The target is the bacterial ribonuclease VapC.

Target sequence: MILVDTSVWIDHFRHSEPLLAEALVRQEVVMHPMVIGELATGNLRDRAQTLSDLRSLPPASEASFGEGLHFLESRKLHGKGLGWIDIQLLASAVLGSFRLWSSDKRLRDAAKALDVAFEPKRTS

Starting minibinder: MSILEMAKLLLKVLEDSGDDDEDLKMFREVLKKFIKKYEKADPEERPRRDKLFYLMFEQYIEEIFQ

Predicted starting complex, target first:
Amino acid sequence: MILVDTSVWIDHFRHSEPLLAEALVRQEVVMHPMVIGELATGNLRDRAQTLSDLRSLPPASEASFGEGLHFLESRKLHGKGLGWIDIQLLASAVLGSFRLWSSDKRLRDAAKALDVAFEPKRTS
Amino acid sequence: MSILEMAKLLLKVLEDSGDDDEDLKMFREVLKKFIKKYEKADPEERPRRDKLFYLMFEQYIEEIFQ
């Protein structure tokens, strides 16, 4: 199962990403409520439809606020340019045994260090 | 127009483009896979697969079906 970060969703809505479409058709994508929240603060073409469709995806495991703080401290994730939502997504990937897909370098590097990175391959 | 009809029409449009673009080749293959899975799906699964279609092809749907 693949947890898809906001950056990848934005890229897909802007310039269509066939690797995300592949993961979707295989039903391998999980959705985190923090990602829906971030997308909802932006411009969505068909806002009501898109939010409904995103909410219909299988839910990701969620760390509580306390679990997120504990995860941040125990894994020493502070001072790496990661935001709170990034921490929540990393915690979700570890908790749910998901692979985290992001185009943000800092989040990708952290996911690799935690051995939860999804690294898509472009193959013909 | 049903989702299955939209998917088949979109596939025809992408095939008729004749573009050698790797992303287009991948989208054609994904779209073929979507159609096969949709035709085999139980009726109870089809509403969720409708939502996947919109998420997968949102930009193309906007450009072609408006």

All structures and outcomes here came from a structural model, so they are plausible predictions that no experiment has checked.

## Mutant 1: Phe34Asp/Lys51Ala/Gln59Arg

On the binder's second helix, Phe34 rested against the target's Val25. On its third, Lys51 formed a salt bridge with target Asp53 and a hydrogen bond with Ser52, while Gln59 hydrogen-bonded to target Ser16. The mutant came out far behind the starting design in the prediction and could not be placed reliably. Burying a charge and removing a salt bridge were both plausible causes, though no substitution was isolated.

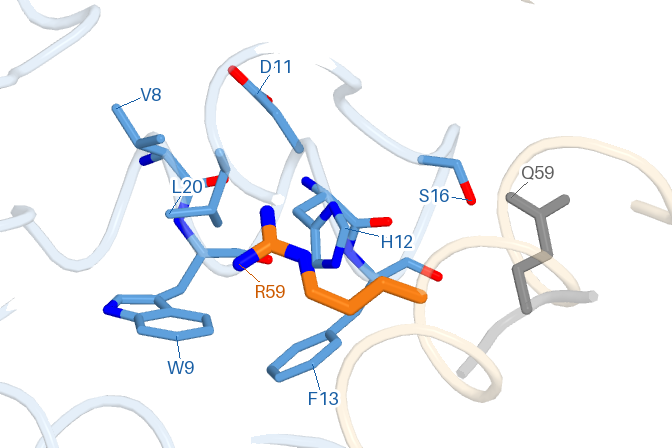
Gln59Arg overlaid on the earlier pose near target His12, Phe13 and Ser16, with the old side chain gray, the new one orange and target residues blue. In every panel, a dashed line is a polar contact in that particular model; the description keeps to bonds found in a majority of the models.

## Mutant 2: Tyr54Ile

Tyr54, on the binder's third helix, only grazed the target's Gln49 and Asp53. Replacing it brought a large predicted loss. Ile54 still brushed Asp53, but binder Leu55 lost target Trp9, and binder Gln59 lost its bond to the backbone of target Ser16. The β-branched side chain may have disturbed the helix carrying those neighbors.

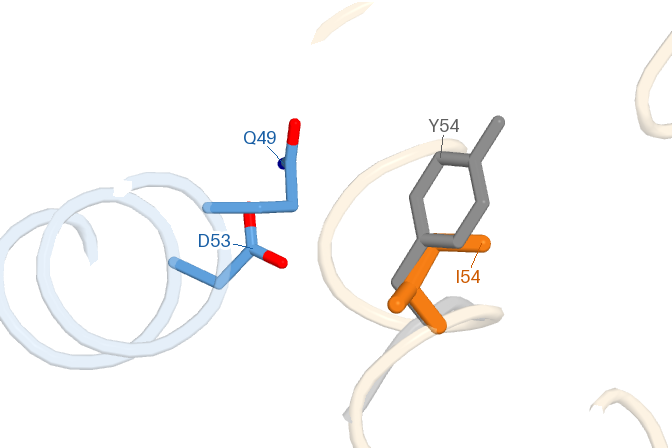
Tyr54Ile beside target Gln49 and Asp53.

## Mutant 3: Glu22Ala/Leu52Phe/Glu62Met

The binder's Glu22 made slight contact with target Ser124, its Leu52 sat against target Leu24 and Gln27, and its Glu62 lay along target Arg45. The prediction put this mutant far behind, with no dependable binding position. Extra bulk at 52 or the loss of an acid near the arginine could have contributed.

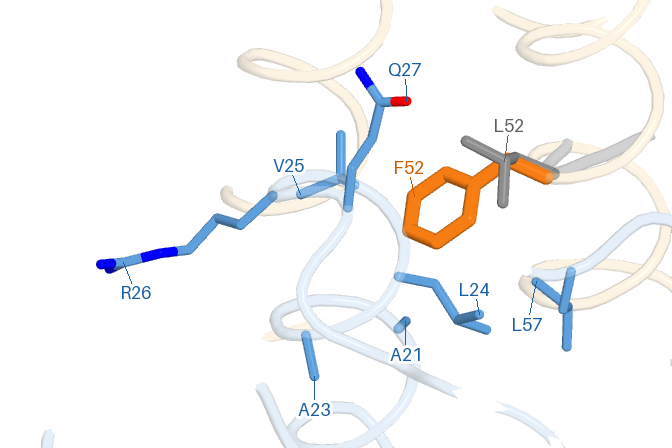
Leu52Phe overlaid on the earlier pose near target Leu24, Gln27 and Leu57.

## Mutant 4: Leu52Phe/Tyr54Phe/Glu58Asn

All three sites lay on the binder's third helix: Leu52 against target Leu24 and Gln27, Tyr54 at the edge near target Asp53, and Glu58 against target Phe13. The result was a predicted loss. Phe52 kept Gln27 but traded Leu24 for target Leu57, while Phe54 still grazed Asp53 and Asn58 still met Phe13. The rigid ring at 52 may have fitted less well than leucine, but the blame could not be assigned.

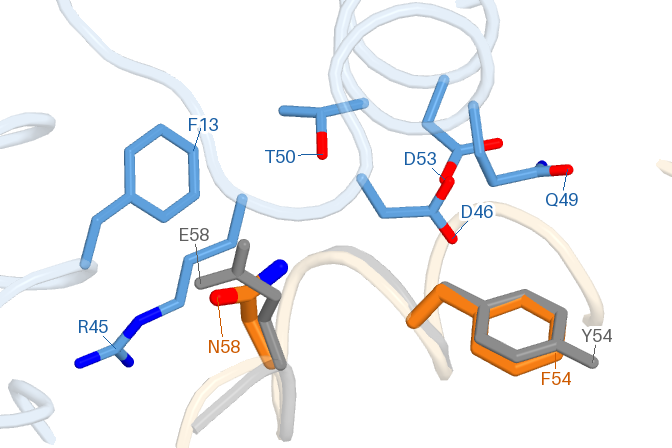
Glu58Asn and Tyr54Phe near target Phe13, Arg45 and Asp53.

## Mutant 5: Phe34Leu

This substitution changed only the binder ring that covered the target's Val25. It came out far behind in the prediction, and the model found no convincing complex. Since leucine is also hydrophobic, the site probably needed phenylalanine's reach or flat shape, whether for Val25 or for the binder's own core.

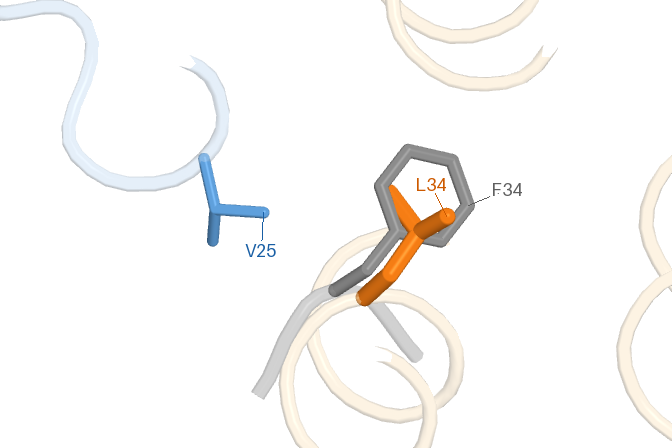
Phe34Leu beside target Val25.

## Mutant 6: Met56Phe

Met56, on the binder's third helix, nestled against target Ala21, Leu24 and Val25, and its backbone hydrogen-bonded to target His12. A large predicted loss followed, leaving the binder's placement uncertain. A rigid ring was probably too bulky where the two proteins came so close.

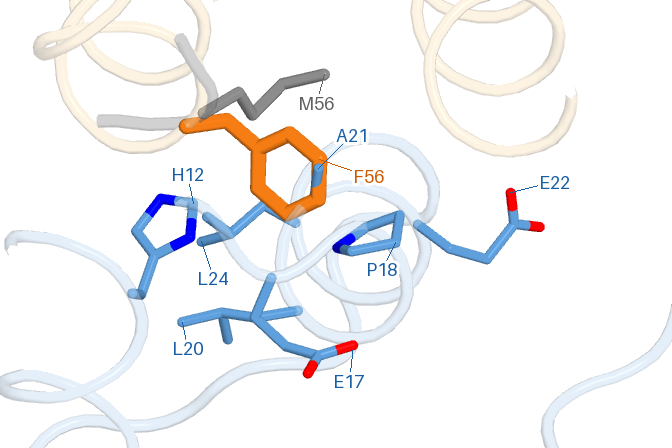
Met56Phe overlaid on the earlier pose near target His12, Ala21 and Leu24.

## Mutant 7: Glu22Ser/Phe27Trp/Leu55Met

The binder's Glu22 was peripheral, but its Phe27 covered target Ser16, Glu17, Pro18 and Ala21. Its Leu55 sat among target Trp9, Asp53, Leu54 and Leu57, with a backbone hydrogen bond to His12. This combination fell far behind in the prediction and gave no reliable complex. Reshaping either of the two well-packed side chains might have spoiled the fit.

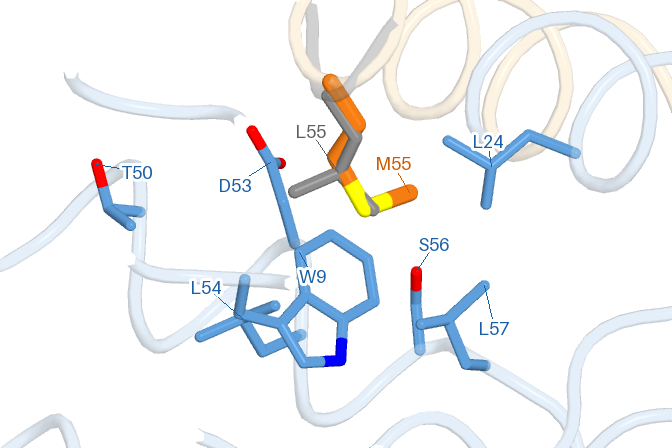
Leu55Met among target Trp9, Asp53, Leu54 and Leu57.

## Mutant 8: Val30Arg

Val30, on the binder's second helix, fitted against the target's Ala21, Glu22 and Val25. Arginine there was a large predicted loss, and no trustworthy arrangement emerged. Although the target's Glu22 offered an opposite charge, the long side chain probably had too little room.

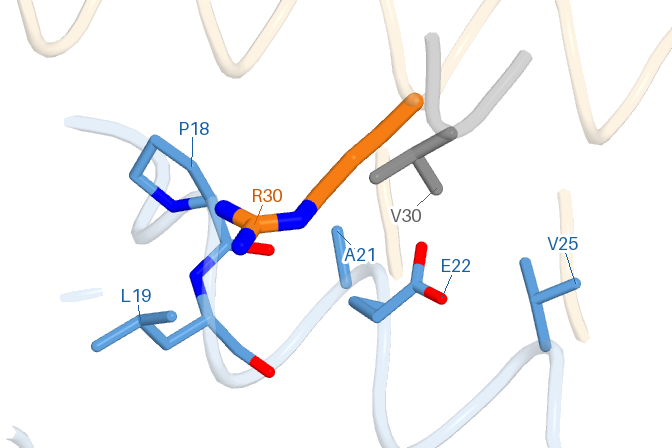
Val30Arg near target Ala21, Glu22 and Val25.

## Mutant 9: Val30Trp/Gln59Tyr/Glu62Tyr

Aromatic rings replaced the binder's Val30, which faced target Ala21, Glu22 and Val25; Gln59, which bonded to target Ser16; and Glu62, which lay along target Arg45. The mutant came out far behind in the prediction, without a credible binding position. Crowding at 30 would agree with mutant 8, although the tyrosines may also have mattered.

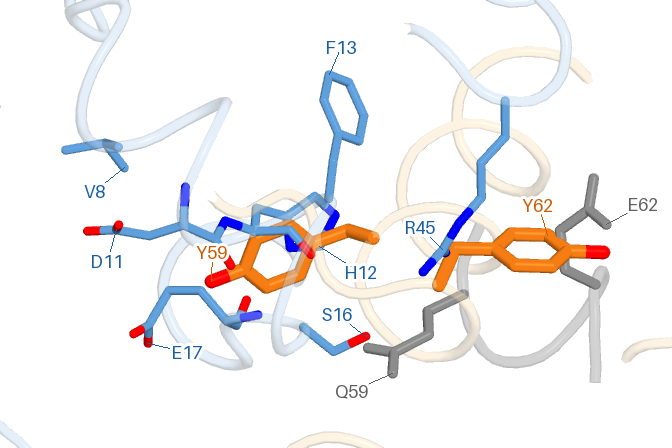
Gln59Tyr and Glu62Tyr overlaid on the earlier pose near target Phe13, Ser16 and Arg45.

## Mutant 10: Leu52Val

The binder's Leu52 had spanned target Leu24 and Gln27. Shortening it produced a large predicted loss. Val52 kept Leu24 but no longer reached Gln27, and valine also suits helices less well. Together with the phenylalanine mutants, this suggested that leucine's particular length and shape mattered.

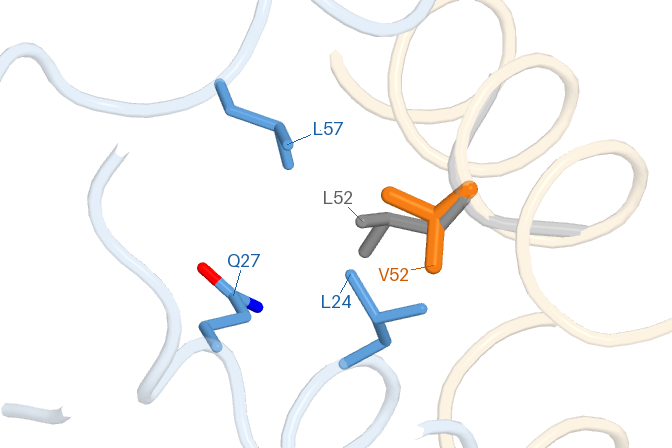
Leu52Val beside target Leu24, Gln27 and Leu57.

## Mutant 11: Phe27Tyr/Leu55Tyr/Glu58Lys

On the binder, Phe27 lay over the target stretch around Pro18, Leu55 filled the hollow by target Trp9 and Leu54, and Glu58 touched target Phe13. The predicted loss was large, and the complex could not be modelled with confidence. Tyrosine may have overfilled the hollow, or Lys58 may have been repelled by nearby target Arg45.

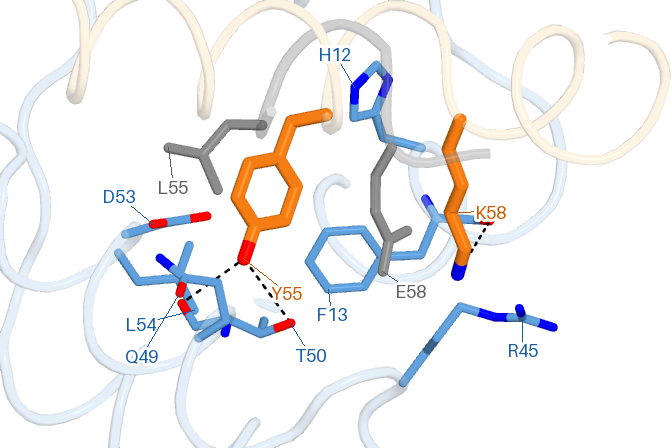
Leu55Tyr and Glu58Lys near target Phe13, Arg45, Asp53 and Leu54.

## Mutant 12: Val30Met

Methionine put a longer, flexible hydrophobic chain where the binder's Val30 met target Ala21, Glu22 and Val25. In the prediction it landed far behind, with no well-defined position on the target. As an uncharged side chain had now failed alone here, size seemed a likelier problem than charge.

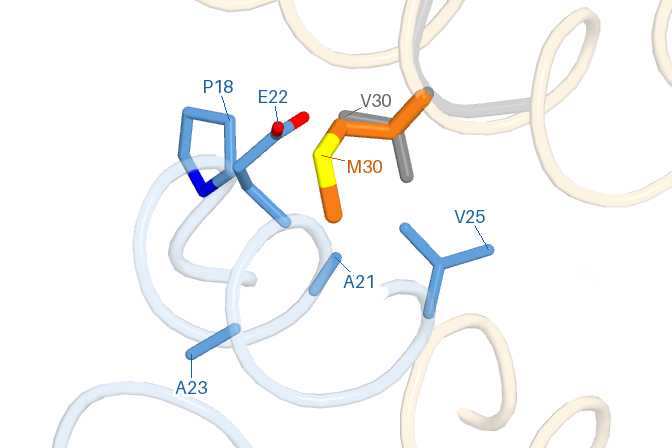
Val30Met overlaid on the earlier pose near target Ala21, Glu22 and Val25.

## Mutant 13: Met56Ala

Alanine trimmed the binder side chain that lay against target Ala21, Leu24 and Val25. This was a predicted gain, and the mutant became the running best. Ala56 kept Ala21, Leu24 and the backbone bond to target His12, but gave up Val25. Binder Phe57 now reached Val25, binder Lys33 no longer did, and binder Leu55 picked up Leu24. The small, helix-favoring residue probably let the third helix settle closer, consistent with the loss from phenylalanine.

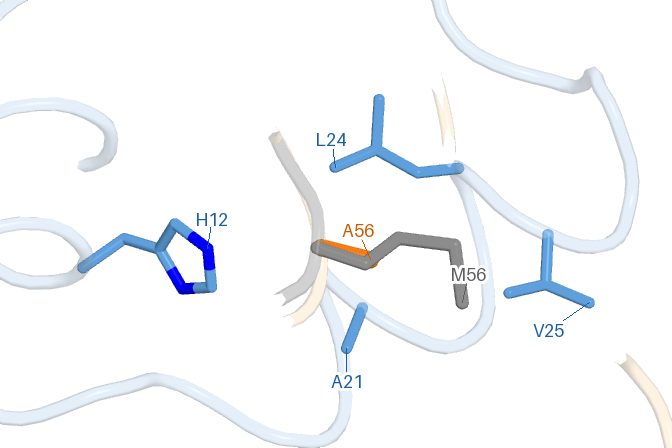
Met56Ala beside target His12, Ala21, Leu24 and Val25.

## Mutant 14: Tyr54His/Glu58Phe/Glu62His

In the running best, Tyr54 grazed target Asp53, Glu58 formed a salt bridge with target Arg45, and Glu62 lay against the same arginine. The mutant came out ahead in the prediction and was carried forward with all three substitutions. Phe58 pressed against target Phe13, Arg45 and Thr50, His62 stayed on Arg45, and His54 remained at the margin. Binder Leu55 also gained Phe13, and binder Gln59 hydrogen-bonded to Arg45. Broader aromatic packing may have outweighed the lost salt bridge, though no substitution was tested alone.

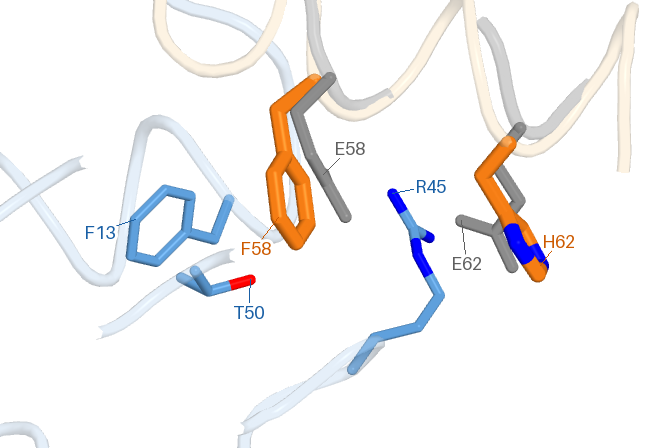
Glu58Phe and Glu62His against target Phe13, Arg45 and Thr50.

## Mutant 15: Glu22Ser

The binder's Glu22, on its second helix, now just brushed the target's Thr123. With serine there, the prediction was essentially unchanged, and the running best was kept. Ser22 made no consistent contact, and binder Gln59 lost its bond to target Arg45. Neither interaction appeared to contribute much.

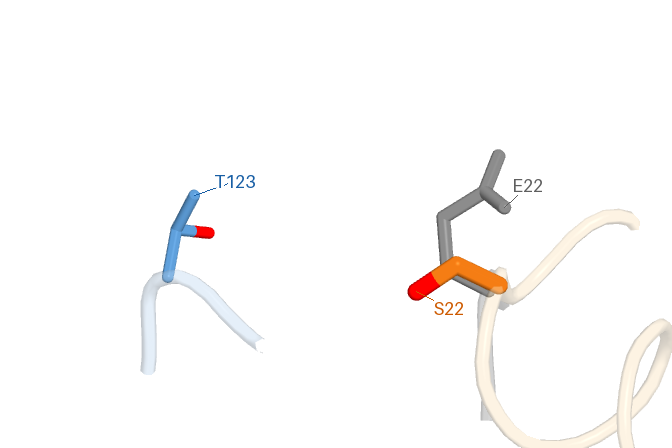
Glu22Ser near target Thr123.

## Mutant 16: Glu22Gln/Val30Leu/Leu55Val

The binder's Glu22 skimmed target Thr123, its Val30 met target Ala21, Glu22 and Val25, and its Leu55 was surrounded by target Trp9, Phe13, Leu24, Asp53, Leu54 and Leu57. The mutant came out behind in the prediction and was dropped. Gln22 and Leu30 kept their predecessors' partners, but Val55 lost Phe13, Leu54 and Leu57, and binder Lys33 lost its salt bridge to the target's Glu22. An underfilled hollow at 55 was a likely cause, perhaps with crowding at 30.

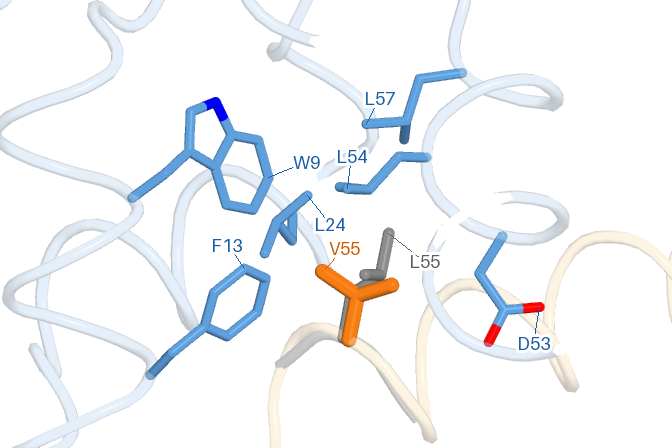
Leu55Val among target Trp9, Phe13, Leu24, Leu54 and Leu57.

## Mutant 17: Phe27His/Phe57Pro/Gln59Glu

On the binder, Phe27 covered the target stretch around Pro18, Phe57 touched target Val25, and Gln59 bonded to target Arg45. The outcome was a large predicted loss, with no reliable placement. Proline probably disrupted the third helix, and histidine offered a smaller, more polar surface at 27, but their effects could not be separated.

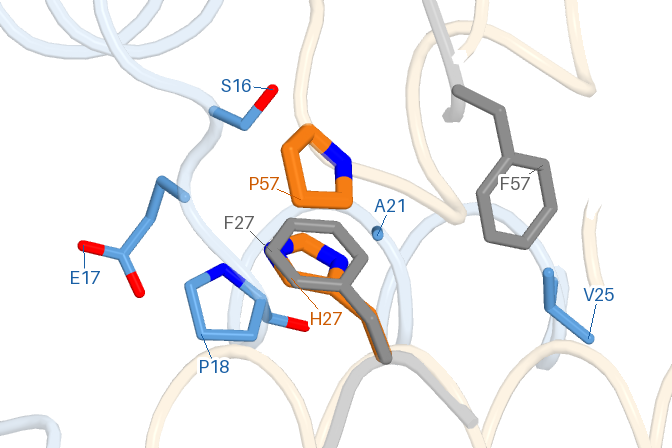
Phe27His and Phe57Pro overlaid on the earlier pose near target Pro18, Ala21 and Val25.

## The final design

The overall best was mutant 14, carrying Tyr54His/Met56Ala/Glu58Phe/Glu62His. It came out far ahead of the starting design in the prediction, with a confidently modelled interface.

Final sequence: MSILEMAKLLLKVLEDSGDDDEDLKMFREVLKKFIKKYEKADPEERPRRDKLFHLAFFQYIHEIFQ

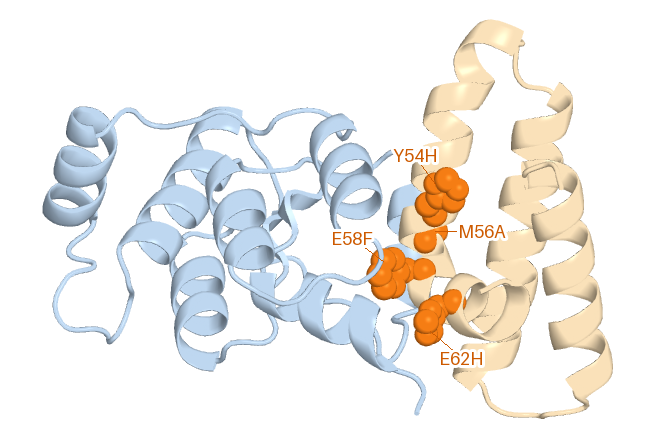
The whole final complex, with the target pale blue, the binder pale orange and side chains that differ from the start as orange spheres.

## What the target wants

The predictions favored close hydrophobic packing by two binder helices. On the second helix, that meant a compact Val30 against target Ala21 and Val25, a ring at 34 over Val25, and Phe27 near target Pro18. On the third, it meant Leu52 across target Leu24 and Gln27, Leu55 in the hollow by target Trp9, and a small Ala56 that left room for Phe57 to reach Val25. Phe58 against target Phe13 and Arg45 was favored as a group with His54 and His62. Positions 27, 55 and 57 were changed only in combinations, so their preferences were less certain.

Around this core, the modelled salt bridges paired binder Asp23, Lys33 and Lys51 with target Arg122, Glu22 and Asp53, respectively, while binder position 22 tolerated serine. The predictions argued against longer side chains at 30, a ring at 56, leucine at 34, valine at 52 or isoleucine at 54, and probably against proline within the third helix.